The target is a YolD-like family protein from Clostridia.

Target sequence: MSIQNRAKIFAPCATLKGYEKAIEAKQRIVVDKIELSEETKEFLDMQLNKINNLLLQKKHPIITVVYFQGDNKNIDEKGEYIQFTGMVAKLNVVSRIIQIVEKRIFFDDIYAITGEEIEL

Starting nanobody, numbered sequentially along the chain: EVQLVESGGGLVQAGESLRLSCAASGSVSNIRRMGWYRQPPGKQREGVAAIDRFDGAVYAESVKGRFAISKANAKNTVYLQMNSLRPEDTAVYYCKVRVGSSLYWGQGTQVTVSS

Structure prediction before any mutation:
Amino acid sequence: MSIQNRAKIFAPCATLKGYEKAIEAKQRIVVDKIELSEETKEFLDMQLNKINNLLLQKKHPIITVVYFQGDNKNIDEKGEYIQFTGMVAKLNVVSRIIQIVEKRIFFDDIYAITGEEIEL
Amino acid sequence: EVQLVESGGGLVQAGESLRLSCAASGSVSNIRRMGWYRQPPGKQREGVAAIDRFDGAVYAESVKGRFAISKANAKNTVYLQMNSLRPEDTAVYYCKVRVGSSLYWGQGTQVTVSS
Repeated sequence: MSIQNRAKIFAPCATLKGYEKAIEAKQRIVVDKIELSEETKEFLDMQLNKINNLLLQKKHPIITVVYFQGDNKNIDEKGEYIQFTGMVAKLNVVSRIIQIVEKRIFFDDIYAITGEEIEL
Repeated sequence: EVQLVESGGGLVQAGESLRLSCAASGSVSNIRRMGWYRQPPGKQREGVAAIDRFDGAVYAESVKGRFAISKANAKNTVYLQMNSLRPEDTAVYYCKVRVGSSLYWGQGTQVTVSS
């Protein structure tokens, strides 16, 4: 059974204004994809490596991920940030995909990861 | 780091064609999306076309049916075939490439279409 009700739209600080307007107007918000610093990308890579090591030990951590889900209809990279919590099912370093329950997320779309089992 | 080099710009007459190229080099193993933008004289930069990893292409309404975006994955190169050029297509054309989570822009190439 998937953890279906744990997905939430996440509004990073840089996009908060547009998000507030859309909620008031009952509109869907599309925002630009945020470019991550090299330091942040390195930290995410460390977290993903730790998750991979847990999976190799047949441990399936529960994590919260914030990721970008794009809209393919725009020339610009517009979309939504989604917060999702669930058990990690699979991780593939070659295709650069993590699967959390039934959701498959590209590493390159991840904004943030949290979880007790991946704390350093 | 990624370097982008645009080429193929120039001066042409209305109705003629040009093909722009943008070659990506450096750490380019994970190109997610490639696209073309343009900045007409005195105007803001605007999107022209984009192509994703699955060859899904999108176009600005003003260029649909005249321009075609394509890519050569083995060469990490994106192309813009511009047919039936009009004076209003005059602009500096920029390549934009998403590699992993990082975004890169080219230096731009001038396209001038005279009547």

All structures and binding changes here are computed, and none has been checked by measurement.

With A50→M and R53→S, the binder is predicted to end up binding worse than the starting design. Both sit in CDR2, where A50 rests against target I75 and R53 only grazes target F106. Methionine may crowd I75, but this candidate has no reliable pose to confirm that, so the starting design stays as the current lead.

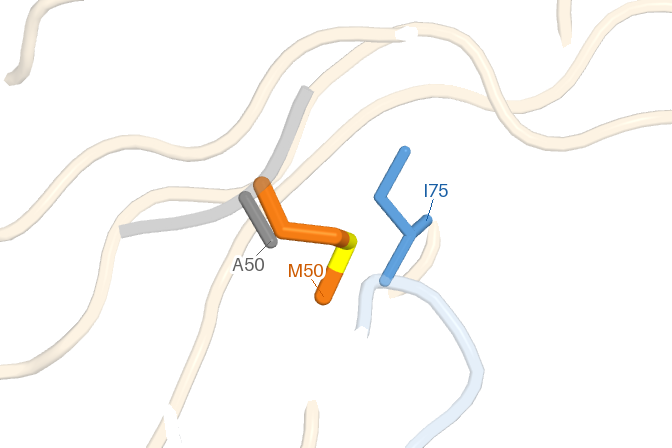
A50→M beside target I75, with the old side chain gray, the new one orange and target residues blue. In every panel, a dashed line is a polar contact in that particular model; the description keeps to bonds found in a majority of the models.

The next candidate carries R32→V and R33→F in CDR1, and its predicted affinity falls far below the current lead's. Binder R32 forms salt bridges with target D108 and D109 and packs on F106, while binder R33 hydrogen-bonds to the backbone of target N74 and I75 and lies against E77. Valine and phenylalanine side chains can make none of those polar bonds, which probably explains why the binder finds no clear placement.

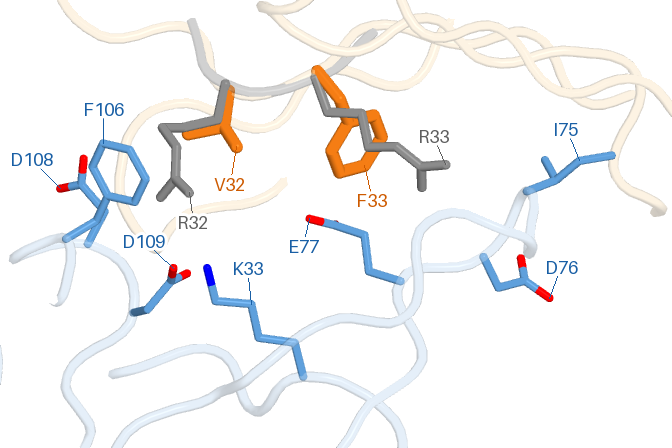
R32→V and R33→F laid onto the earlier pose, near target I75, E77, F106, D108 and D109.

The binder with R33→T and R53→Y is predicted to be a much weaker hit. Threonine can donate a hydrogen bond but may be too short to reach the target's N74–I75 backbone. With the pose uncertain, there is no telling whether tyrosine does anything useful near target F106.

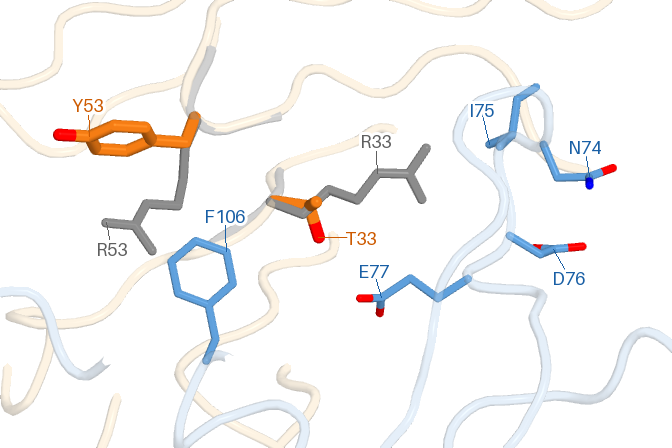
R33→T and R53→Y laid onto the earlier pose, near target N74, I75, E77 and F106.

As far as predicted binding goes, R33→I with A50→Y is strongly detrimental. Both positions face target I75, so the pair removes a hydrogen-bond donor to its backbone and puts a large ring by its side chain. Either could be why no convincing complex forms.

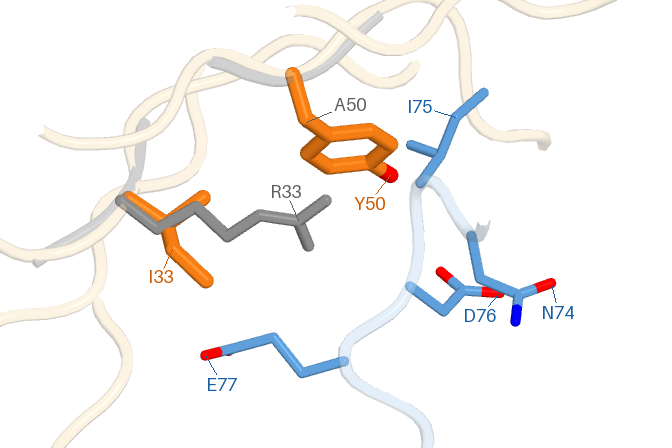
R33→I and A50→Y laid onto the earlier pose, by target N74, I75, D76 and E77.

For the candidate with R33→K and L103→F, predicted affinity declines, and the pose is unresolved. Lysine keeps the charge but lacks arginine's flat, multi-donor tip, which may matter at the target's N74–I75 backbone. L103, in CDR3, bonds to target E35 through its own backbone, something phenylalanine could in principle still do.

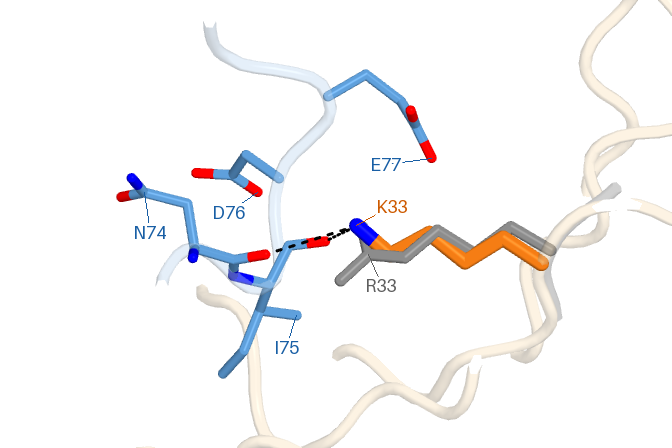
R33→K near target N74, I75, D76 and E77.

The binder is altered by A50→L and S101→D, and its modelled grip loosens greatly. Leucine again adds bulk beside target I75. S101, in CDR3, lightly brushes target E35, K41 and D108, so an aspartate could be repelled by the two acids, although no trustworthy pose shows this.

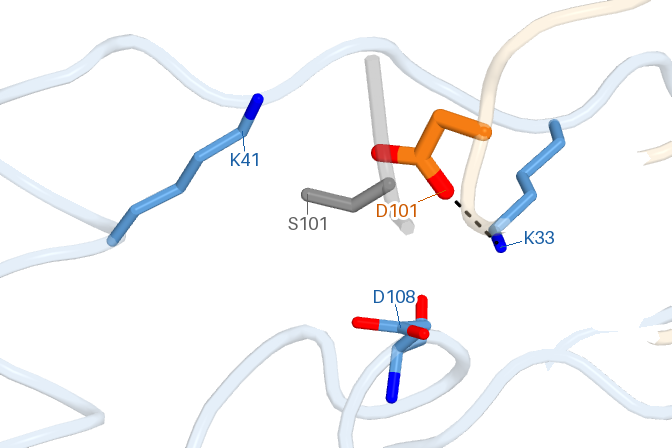
S101→D near target K33, K41 and D108.

As for R32→N with R98→L, the binder is expected to bind worse. These arginines supply the salt bridges to target D108 and D109 and, from R98 in CDR3, to target E77. Both also sit near the like charge of target K33, but losing the bridges seems to outweigh any relief there, and no settled pose emerges.

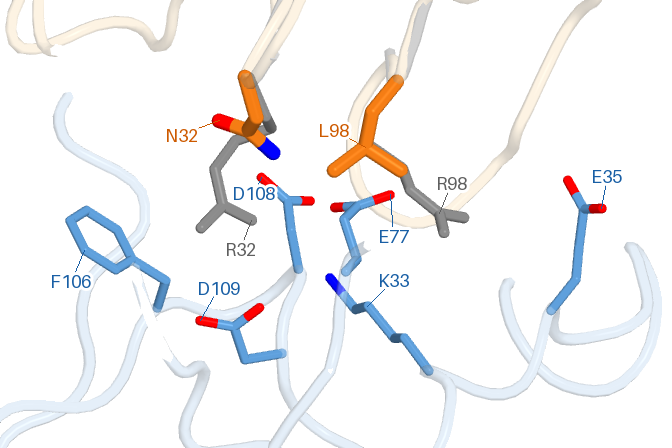
R32→N and R98→L laid onto the earlier pose, near target K33, E77, D108 and D109.

With R32→H and R98→Y, computed affinity drops sharply and the binder's placement is unclear. Both rings can pack and hydrogen-bond, but tyrosine is neutral and histidine mostly so. As with the previous pair, the missing positive charge is the likely problem.

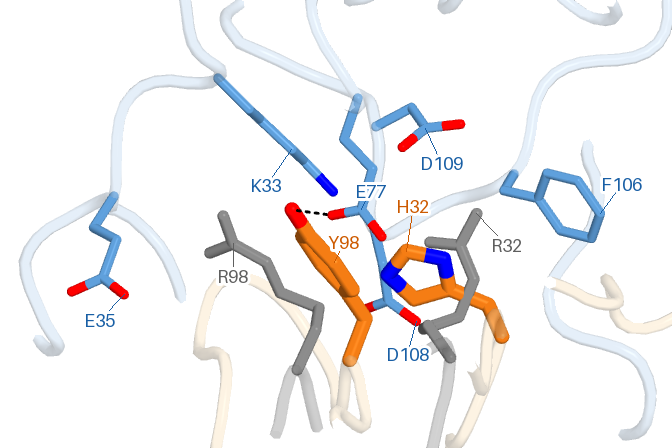
R32→H and R98→Y near target K33, E77, F106, D108 and D109.

Pairing R33→K with L103→V gives a weaker predicted hit, again without a dependable pose. Lysine may disturb the bonds to target N74 and I75, or branched valine may shift the backbone that meets target E35. The pair cannot separate these explanations.

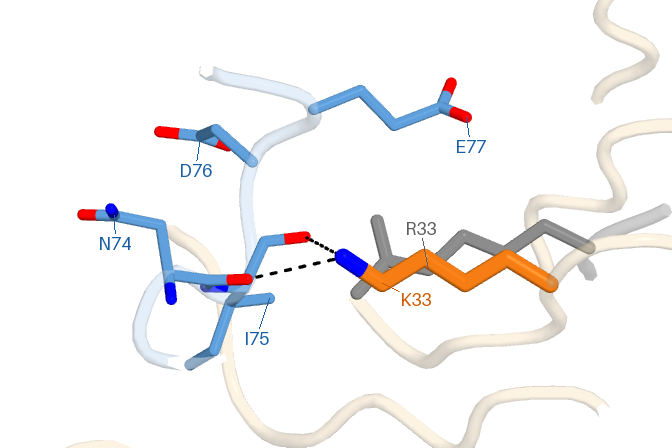
R33→K beside target N74, I75, D76 and E77.

For predicted binding, R33→K with L103→S is highly detrimental. The other two R33→K candidates lose less, so the extra cost points to serine. No firm pose is available, but position 103, next to target E35, seems to prefer a hydrophobic side chain.

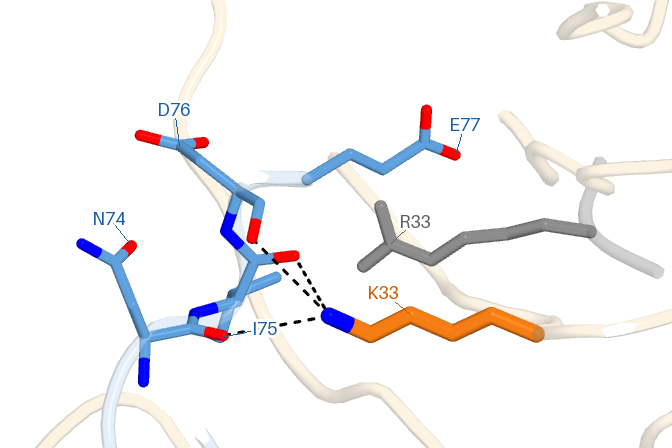
R33→K facing target N74 through E77.

For the candidate with N30→H and K96→Y, predicted affinity declines steeply. N30, in CDR1, hydrogen-bonds to target D108, and histidine may not fit that geometry. Binder K96, at the base of CDR3, has no steady target contact, and without a credible pose the size of the drop is unexplained.

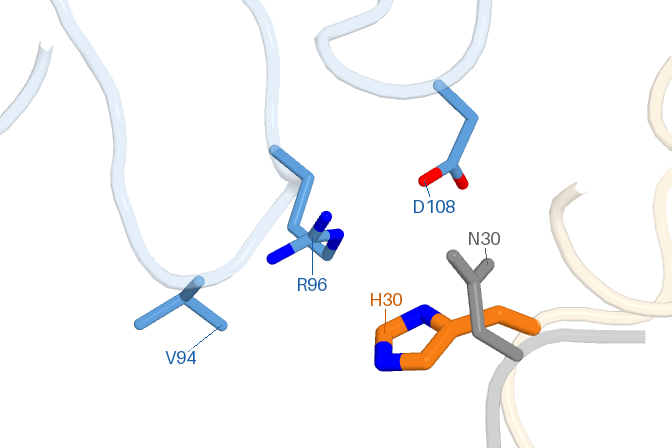
N30→H near target V94, R96 and D108.

Altering the binder by R98→H and S101→E loosens its modelled grip a great deal. The pair probably gives up the salt bridge to target E77 while placing an acid near target E35 and D108. The pose is uncertain, but CDR3 appears to suffer from becoming more negative.

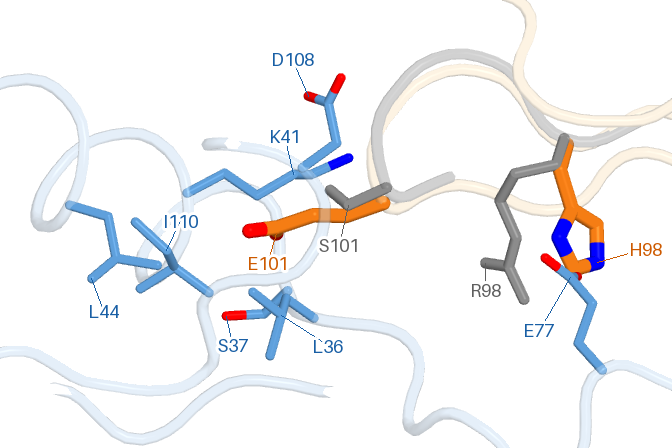
R98→H and S101→E laid onto the earlier pose, near target K41, E77 and D108.

With D52→K and Y59→I, both in CDR2, the binder is predicted to bind better. D52 has no steady target contact, whereas lysine hydrogen-bonds to target N72, and its charge plausibly suits a loop that also holds D71, D76 and E77. Isoleucine just skims target I75, as tyrosine does.

Elsewhere, binder R98 gains a salt bridge to target E35 and L103 packs on E35, while R32 stops packing on target D108. Lysine has the clearer new role, though it is not tested alone. Both substitutions carry forward in the new current lead.

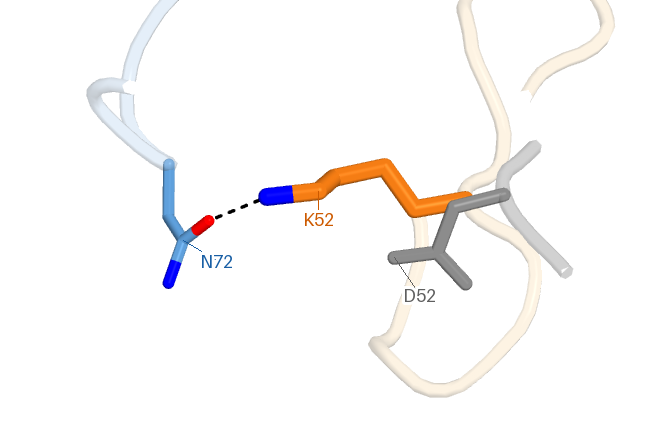
D52→K beside target N72.

The candidate with A50→G and L103→V has much lower predicted affinity than the current lead. Both trim side chains, one by target I75 and the other now resting on target E35. Lost packing is a reasonable guess, since the complex is too uncertain to inspect.

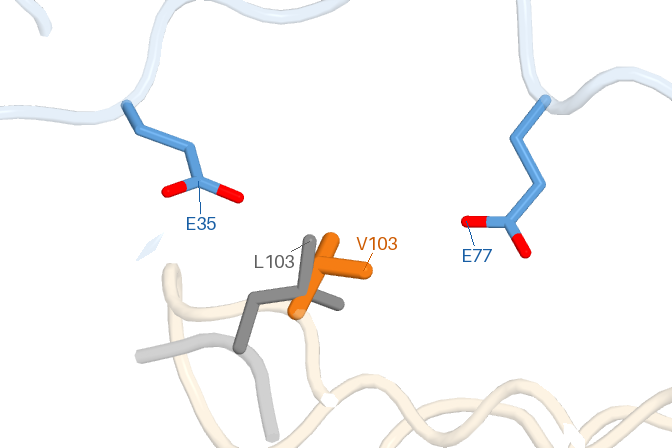
L103→V near target E35 and E77.

The binder with R33→Q and S101→A is a stronger predicted hit. Glutamine keeps the hydrogen bond to the backbone of target I75 but gives up the one to N74. Binder K52 now bonds to the backbone of both D71 and N74 on the target, and F54 packs on target F106. Alanine packs on target D108, as serine does in the current lead, so the hydroxyl looks dispensable.

Position 33 therefore need not be charged. A long, neutral hydrogen-bond donor may be enough, at least with K52 present, which the earlier candidates at 33 lack. This pair joins the current lead.

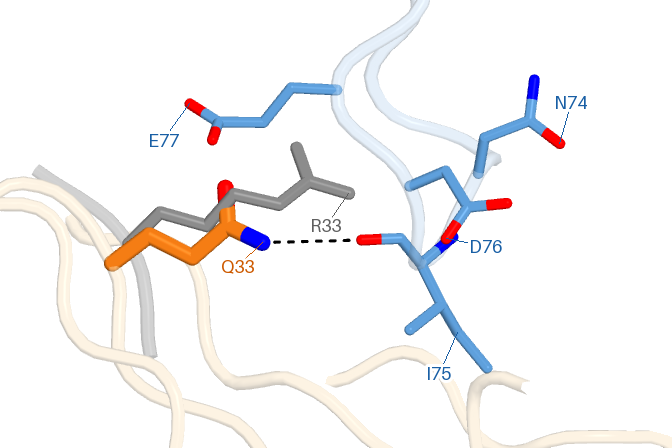
R33→Q near target N74, I75, D76 and E77.

As far as computed binding goes, I59→V with L103→V is very detrimental. Position 59 stays in glancing contact with target I75, but V103 no longer packs on target E35 and only brushes E77. Binder R98 gains packing on E77, yet three other contacts go: the R32 salt bridge to target D108, the A101 packing on D108 and the S102 hydrogen bond to target K41. This suggests leucine helps seat CDR3, though I59→V may contribute. The current lead is unchanged.

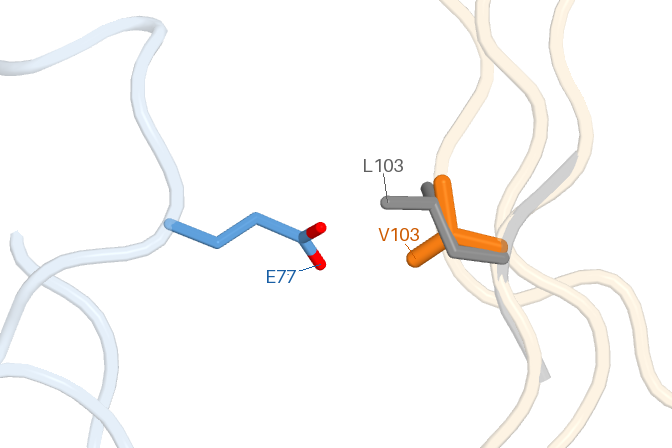
L103→V near target E77, with the old binder laid onto the new pose.

For the candidate with D55→A and G100→K, predicted affinity improves. In CDR2, alanine keeps the packing on target N72 while removing a negative charge near that acidic loop. In CDR3, glycine hardly reaches target D108, whereas lysine packs on both D108 and target R96, despite sharing R96's charge. Binder N30 trades its hydrogen bond to D108 for packing on R96. Added contact and a more positive binder could both help, and both substitutions are kept.

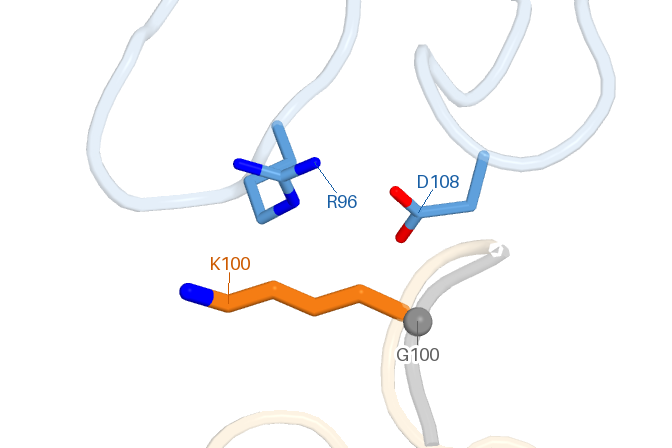
G100→K beside target R96 and D108.

That candidate is the best overall, with a confidently modelled interface and far better predicted binding than the start. It carries R33→Q, D52→K, D55→A, Y59→I, G100→K and S101→A.

Final sequence: EVQLVESGGGLVQAGESLRLSCAASGSVSNIRQMGWYRQPPGKQREGVAAIKRFAGAVIAESVKGRFAISKANAKNTVYLQMNSLRPEDTAVYYCKVRVKASLYWGQGTQVTVSS

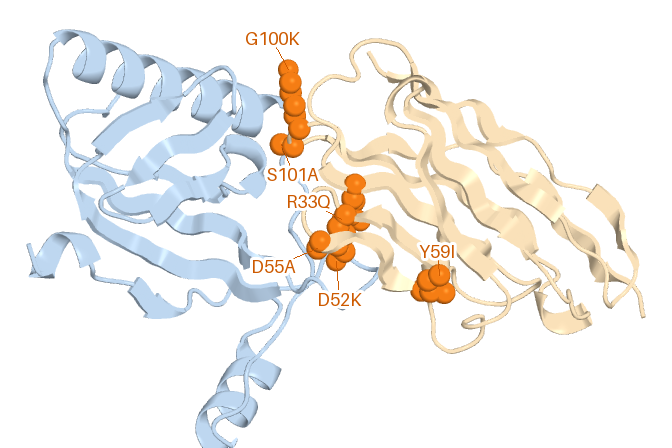
The final complex, with the target pale blue, the binder pale orange and side chains that differ from the start as orange spheres.

The predictions favor a binder that meets this target's acids with long, positive side chains. Binder R32 pairs with target D108 and D109, R98 with E35 and E77, and K96 with E77 in the final model. K52 bonds to the target's D71 and N74 backbone, and K100 lies against target R96 and D108. Nearby like charges appear tolerable. Position 33 does best as glutamine, which ends up packed on target E77.

Packing and hydrogen bonds complete the interface. Framework residues Y37 and V58 cover target I75, with Y37 also bonding to D76, and F54 rests on target F106. Small residues suit 55 and 101, S102 bonds to target K41, and leucine is favored at 103 against target E35.

The predictions argue against neutralizing R32 or R98, putting an acid at 101, shortening L103, swapping A50 for anything bulkier or for glycine, and using lysine, threonine or a hydrophobic residue at 33. Every substitution comes paired with another, so these position-by-position preferences remain inferences.